The target is a type II toxin-antitoxin system RelE/ParE family toxin from unclassified Ottowia.

Target sequence: MNSYRVSLAPEAQDDLERLFDFALDAGDEAFAHRVIDTLETAFQLLRTLPYSCRKAANGALGPLWRELVIPVGSTGYVALFRIVPPEHVQILALRHQRESDYR

Starting minibinder: PRRPIVMEGPLTPAKVRVGELALQLQRVPPGSPEAERLHREKRELLKGEPSPLRQWAAERLAERAAQ

Predicted complex (target, then binder):
Amino acid sequence: MNSYRVSLAPEAQDDLERLFDFALDAGDEAFAHRVIDTLETAFQLLRTLPYSCRKAANGALGPLWRELVIPVGSTGYVALFRIVPPEHVQILALRHQRESDYR
Amino acid sequence: PRRPIVMEGPLTPAKVRVGELALQLQRVPPGSPEAERLHREKRELLKGEPSPLRQWAAERLAERAAQ
């Protein structure tokens, strides 16, 4: 079974801190932990299936730059990552998904 | 000087199943009964498992309390 090592680049760790602090301040500790659990679940997918995620910038950055959409309730997060063959995924940024309008 | 966050090491069957659940969750409406069932299964599989993100979160909470 192929597996990838998944790491957060320093700027992605800054993003995680900002998002976690926001979740604590806007909600509570329980909500912030739910965000962490949701991110961990999403990152486990990157351990095995990073190529299943959509290409970043509609492919403009090539086939190794990908985005993972991470739903949480009625909103979510997006992780920008790059695949570094043969066994590494580097998460480069985390952000709130732009608000999703009613569809 | 902060600790890097890295998810590595052998994939346990529980971790593999969690990855499969993450893929399924992308295909169901958020908040739906199916999504809730998948979230419950995920939480049970991860109960007691080590987690670099949960360790980071615990450290961040301690950091904020000390400020």

None of these binders has been made or assayed; all structures and binding effects are computed predictions.

With the starting binder as the incumbent, the best design so far, what does changing its first helix by Q26M do?

Result: Predicted binding is about the same. Q26 hydrogen-bonds to the backbone of target V69, whereas methionine only grazes target L45, L68 and V69. That bond appears dispensable, and the incumbent stays.

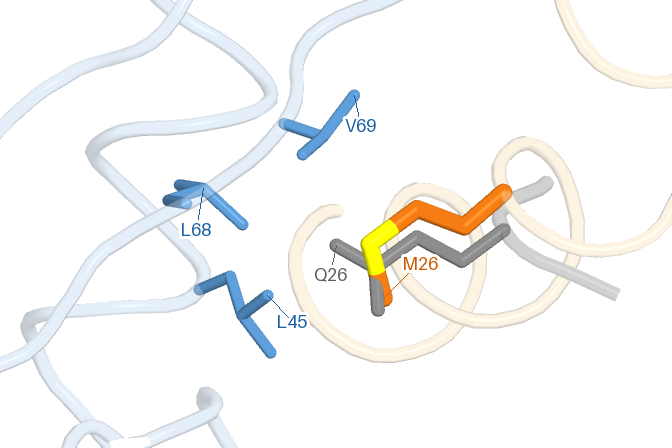
Q26M beside target L45, L68 and V69, with the old side chain gray, the new one orange and target residues blue. The close-ups each come from a single predicted structure, whose polar contacts are dashed; the description keeps to bonds found in a majority of the models.

How does R54S/R60K/L61E, in the binder's third helix, compare?

Result: The mutant is predicted to bind worse. Serine gives up R54's salt bridges to target D37 and E40, and lysine keeps the bridge to target E17 but not D21. E61 gains a hydrogen bond to target H33 but puts negative charge near target E29, probably unfavorably.

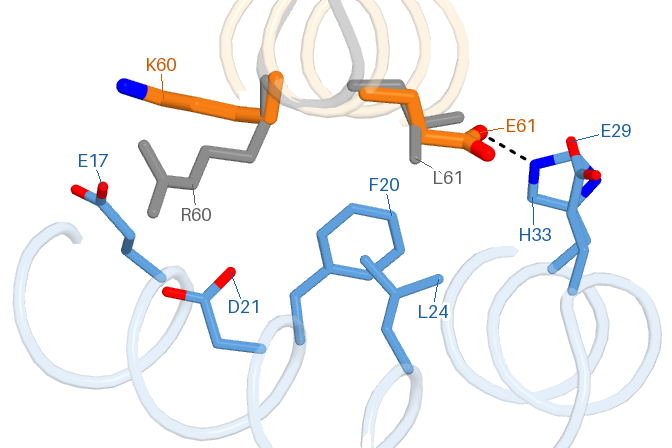
L61E and R60K with target E17, F20, D21, L24, E29 and H33.

What happens with G9W/L11M/L46R?

Result: Predicted binding is far weaker, with no reliable pose. In the incumbent's loop, G9's backbone hydrogen-bonds to target R47, and L11 rests against target S3, R47 and T48. Tryptophan may not fit where glycine does, though the other changes could contribute.

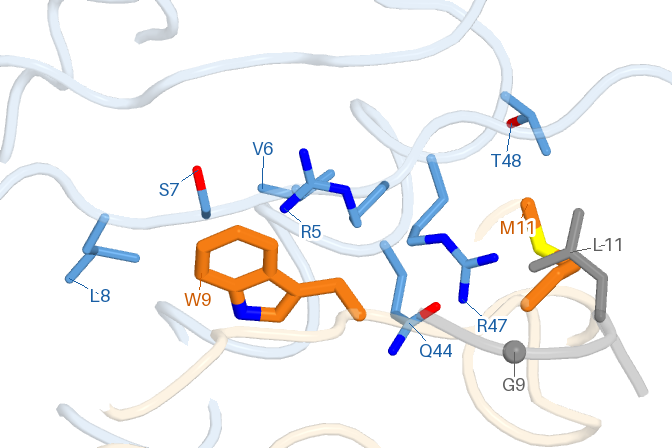
G9W and L11M, laid onto the incumbent's pose, near target R5, V6, Q44, R47 and T48.

What about K42L/R60E/L61N?

Result: Predicted binding hardly moves. Leucine preserves K42's contact with target T41, and N61 hydrogen-bonds to target E29. E60 still touches target F20 but trades salt bridges for a like charge near target E17. This tolerance suggests that R54S contributed to the earlier loss.

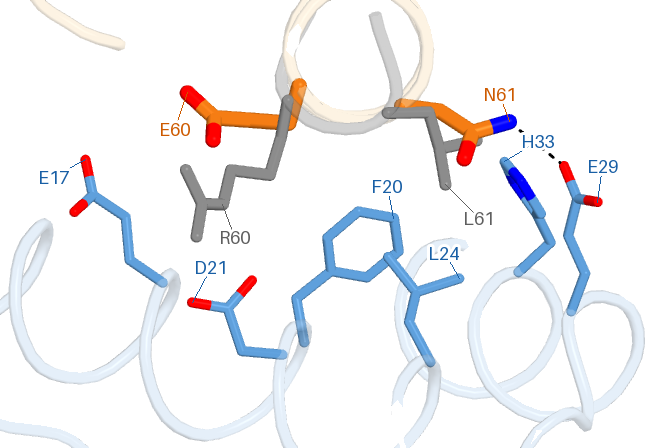
L61N and R60E with target E17, F20, D21 and E29.

And L61V alone?

Result: The mutant is predicted to bind about as well. The shorter valine keeps target F20 but no longer reaches target L24 or E29, so those contacts seem to add little.

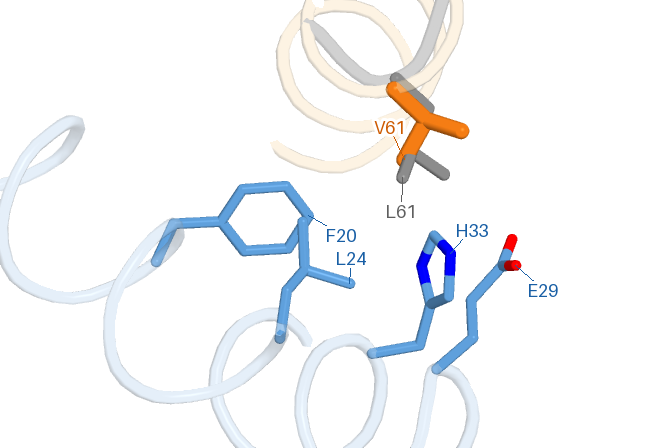
L61V with target F20, L24, E29 and H33.

What does L46M do in the second helix?

Result: Predicted binding is stronger, and this mutant becomes the incumbent. Methionine, like leucine, only brushes target E40. However, binder K42 now forms salt bridges with target D37 and E40, and binder P30 meets target G73, suggesting an indirect benefit.

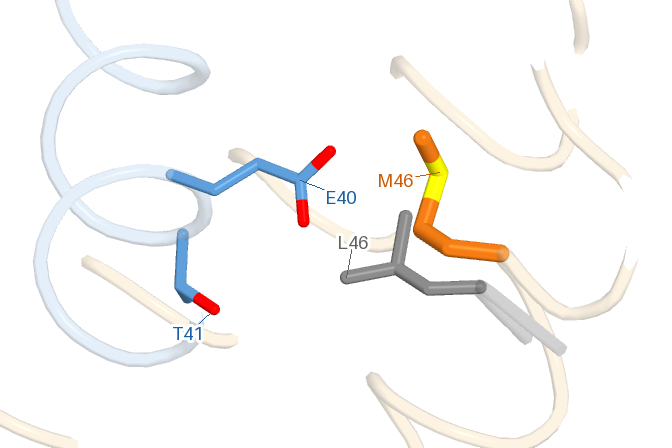
L46M beside target E40 and T41.

How does R2Y/V18P/L23Q fare?

Result: It is predicted to bind worse. Tyrosine lies against target P10 and Q13 but loses R2's salt bridge to target D14. In the first helix, V18's packing on target T41 and Q44 largely disappears, as does L23's on target L45 and L49. Proline may also distort that helix.

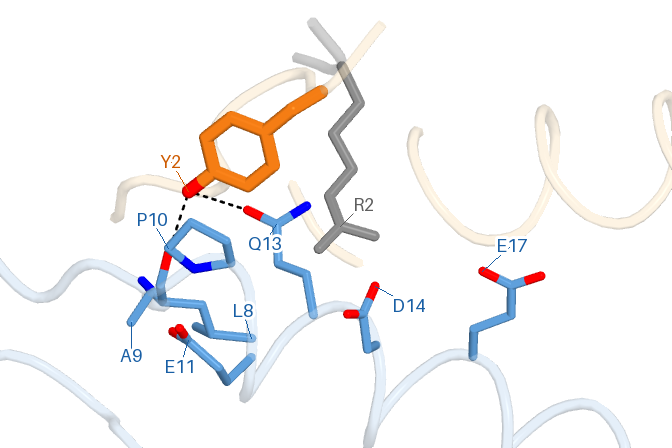
R2Y with target L8, P10, Q13 and D14.

What follows from R2S/R3Q/M7L?

Result: Weaker binding is predicted. Q3 and L7 retain their predecessors' contacts, but serine loses R2's links to target P10 and D14 and scarcely reaches target Q13. Binder K42's salt bridges also vanish. Either loss could matter.

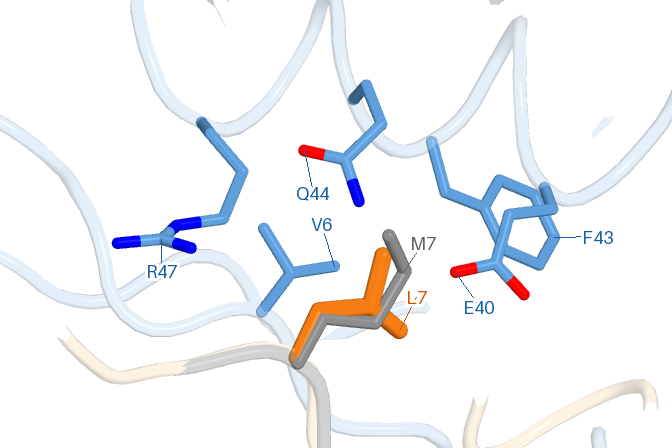
M7L with target V6, F43 and Q44.

What does M7F do in the binder's strand?

Result: The mutant is predicted to bind worse. Backbone pairing with target V6 persists, and the ring touches target V6, E40 and F43 but leaves Q44. Binder K42 and R54 lose their salt bridges to target E40, perhaps because the ring crowds it.

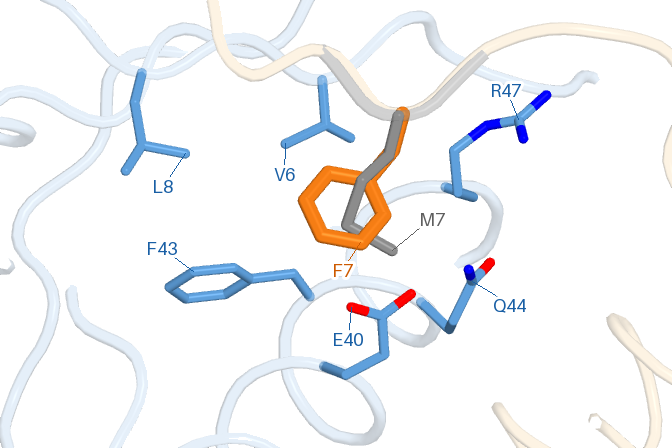
M7F with target V6, E40, F43, Q44 and R47.

How does L25Q/Q26N/K42M compare?

Result: Predicted binding is essentially unchanged. Q25 and N26 only skim the target, and M42 keeps target T41 without K42's salt bridges. New packing of binder H39 on target T38 and binder M46 on target E40 may compensate.

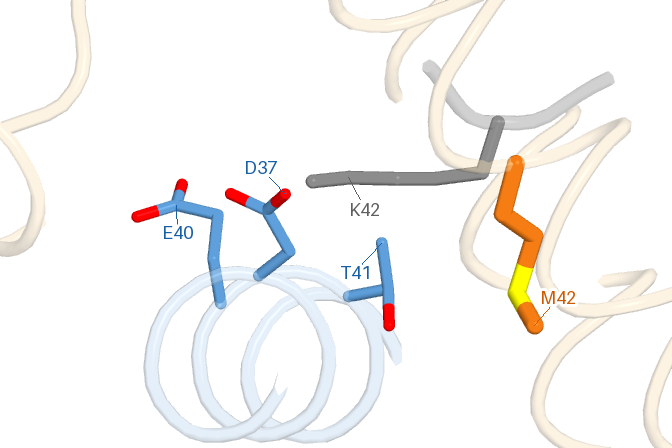
K42M with target D37, E40 and T41.

What about M7A/Q26Y/R60L?

Result: Predicted binding is much weaker, although Y26 gains packing on target L45, L68, V69 and P71. Alanine keeps the strand pairing but cannot reach target F43 and Q44, and L60 cannot form salt bridges. Since the mutant containing R60E lost those bridges harmlessly, M7A is a likelier cause than R60L; Q26Y remains a suspect too.

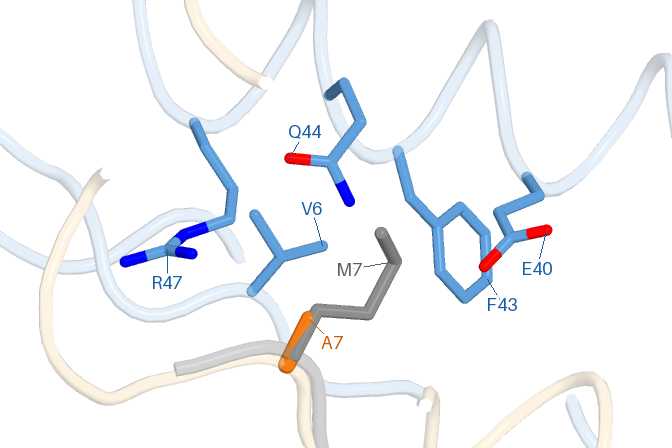
M7A with target V6, F43 and Q44.

What is the effect of V16A, in the first helix?

Result: There is no appreciable change in predicted binding. Neither this incumbent's valine nor the alanine touches the target consistently.

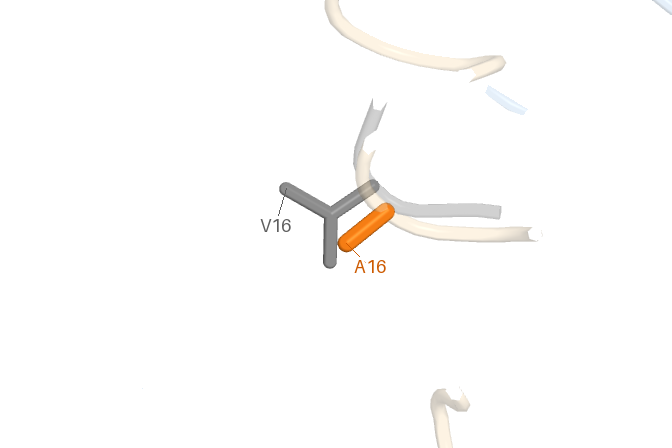
V16A, with no target residue near enough to draw.

What happens with M7F/H39F/K42F?

Result: This mutant is predicted to bind better and replaces the incumbent. F7 lies against target E40, F43, Q44 and R47. In the second helix, F39 packs against target R34 and T38, where histidine made little contact, and F42 covers target D37, E40 and T41. Rings can lie along the carbon portions of polar side chains. M7F alone was unfavorable, so the gain presumably needs one or both companions.

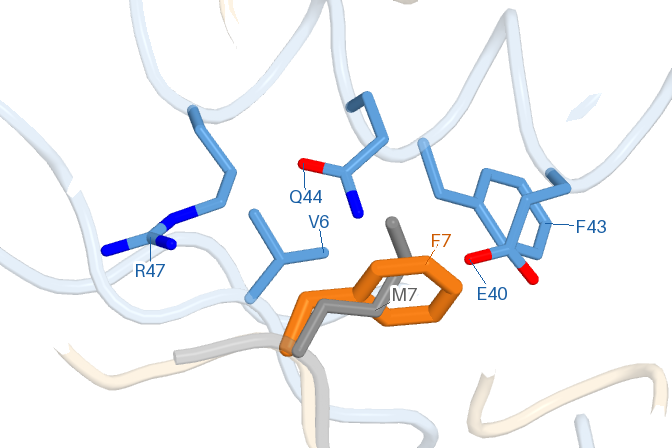
M7F with target E40, F43, Q44 and R47.

How does G19A/E36K/R54G fare?

Result: Predicted binding is far weaker. E36's salt bridge to target R34 and R54's to target D37 both go, and glycine may loosen the third helix. Alanine at 19 may push the first helix away, since binder A22 loses target T41 and binder L23 loses target L45.

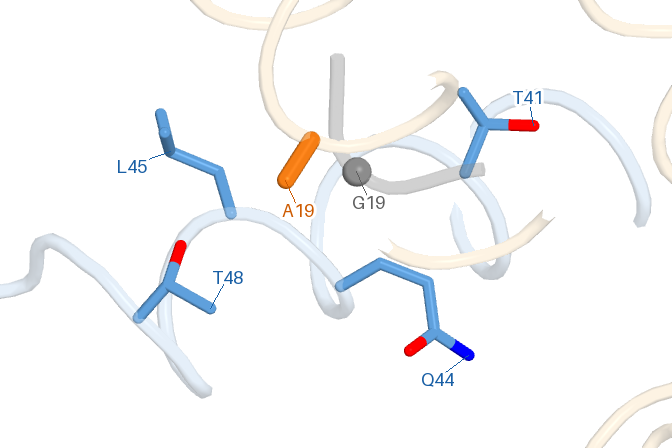
G19A with target T41, Q44, L45 and T48.

What does L53D/A57L/R60Y do in the third helix?

Result: The mutant is predicted to bind much worse and has no dependable pose. L53 normally nestles against target L39, E40 and F43, a poor setting for aspartate's charge. Leucine may overfill A57's place against target F20 and I36, and tyrosine cannot supply R60's salt bridges.

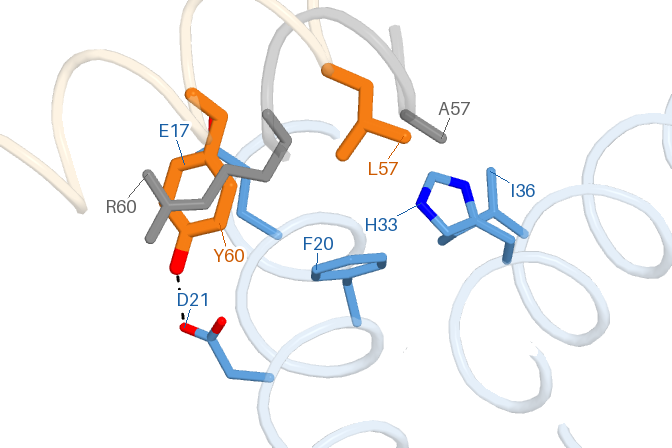
R60Y and A57L with target E17, F20, D21, H33 and I36.

And R2F, near the binder's N-terminus?

Result: Predicted binding stays level. Phenylalanine lies against target P10 and Q13, without arginine's hydrogen bond to P10 or salt bridge to target D14. Packing apparently suffices here.

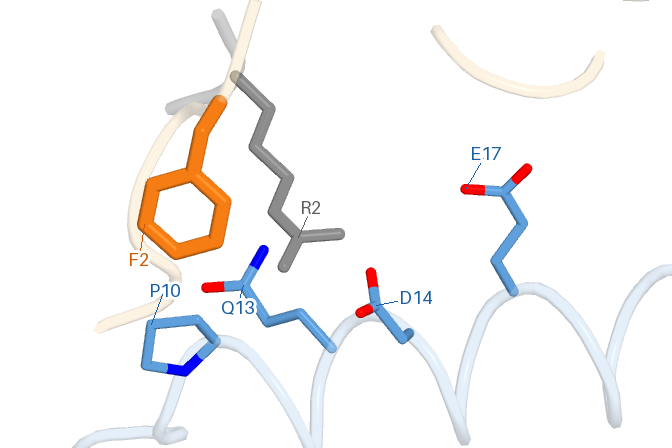
R2F with target P10, Q13, D14 and E17.

What comes of E36W/W56V/R64K?

Result: Much weaker binding is predicted. W56 spans target L16, E17, F20 and I36, a largely hydrophobic patch that valine hardly reaches. W36 touches target G73 instead of pairing with target R34, and K64 lacks R64's bridges to target D21 and D25. Losing the large ring is a plausible, but not isolated, cause.

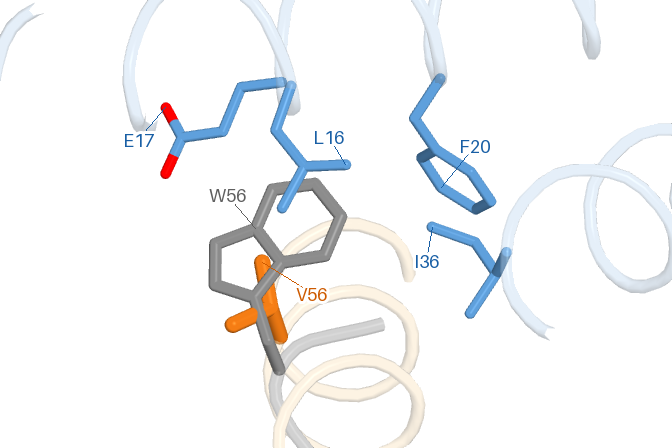
W56V with target L16, E17, F20 and I36.

How does Q26Y/R54Y/R64L compare?

Result: It is predicted to bind far worse. Y26 touches target L68 and V69 without glutamine's hydrogen bond. Y54 meets target I36 but offers target D37 only a hydrogen bond, and L64 abandons the salt bridges to target D21 and D25. Lost charge pairing may outweigh the new packing.

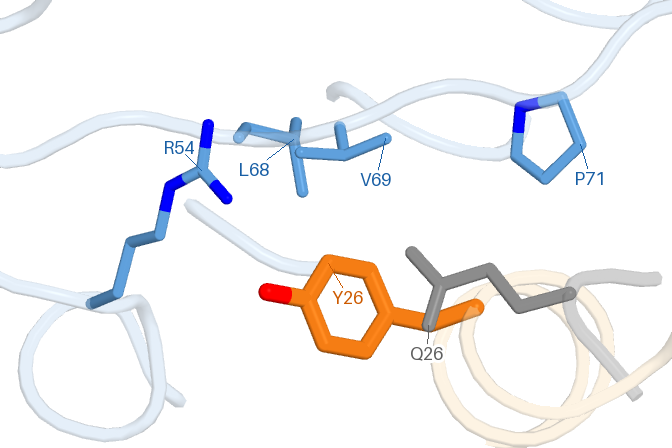
Q26Y with the target's R54, L68, V69 and P71.

What about I5T/L11Q/R64F?

Result: Predicted binding falls sharply, and no trustworthy pose emerges. I5 normally pairs with target L8 through the backbone and packs against target L8 and Q13. Both it and L11 become polar, while R64 loses its charge, so several anchors may weaken together.

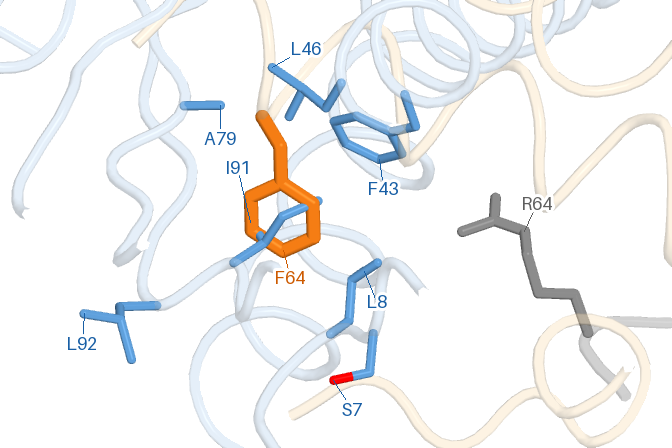
R64F, laid onto the incumbent's pose, with target S7, L8, F43, L46, A79, I91 and L92.

The best design carries M7F/H39F/K42F/L46M and is predicted to bind far better than the starting binder.

Final sequence: PRRPIVFEGPLTPAKVRVGELALQLQRVPPGSPEAERLFREFRELMKGEPSPLRQWAAERLAERAAQ

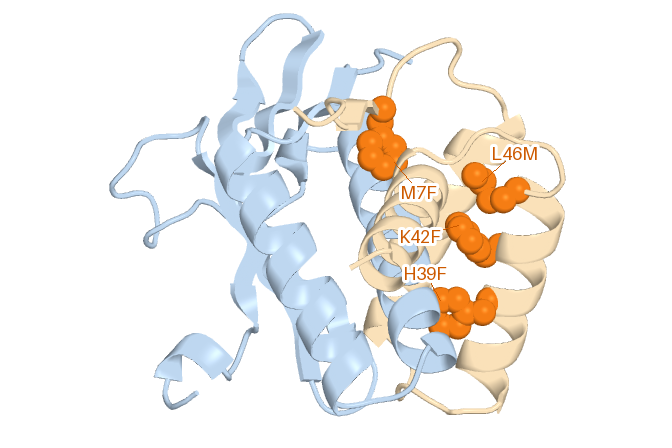
The final complex, with the target pale blue, the binder pale orange and the changed side chains as orange spheres.

The predictions favor a binder strand paired with target V6 and L8, with hydrophobic I5, a substantial side chain at 7 and the G9 and L11 loop intact. Binder V18, A22 and L23 cover the surface around target T41, Q44 and L45. Phenylalanines at 7, 39 and 42 are favored as a set, with methionine at 46.

In the third helix, the predictions favor hydrophobic L53 against target L39 and F43, and large W56 beside small A57 against target F20 and I36. Arginines at 54 and 64 complement target D37, D21 and D25. Binder positions 2, 16, 26, 60 and 61 tolerate some changes.

The predictions disfavor mutants that put proline in the first helix, bulk at 9 or 57, polar residues at the hydrophobic anchors or small ones at 7 or 56, or that remove R54 or R64. These warnings come from combined changes, so each position's share remains uncertain.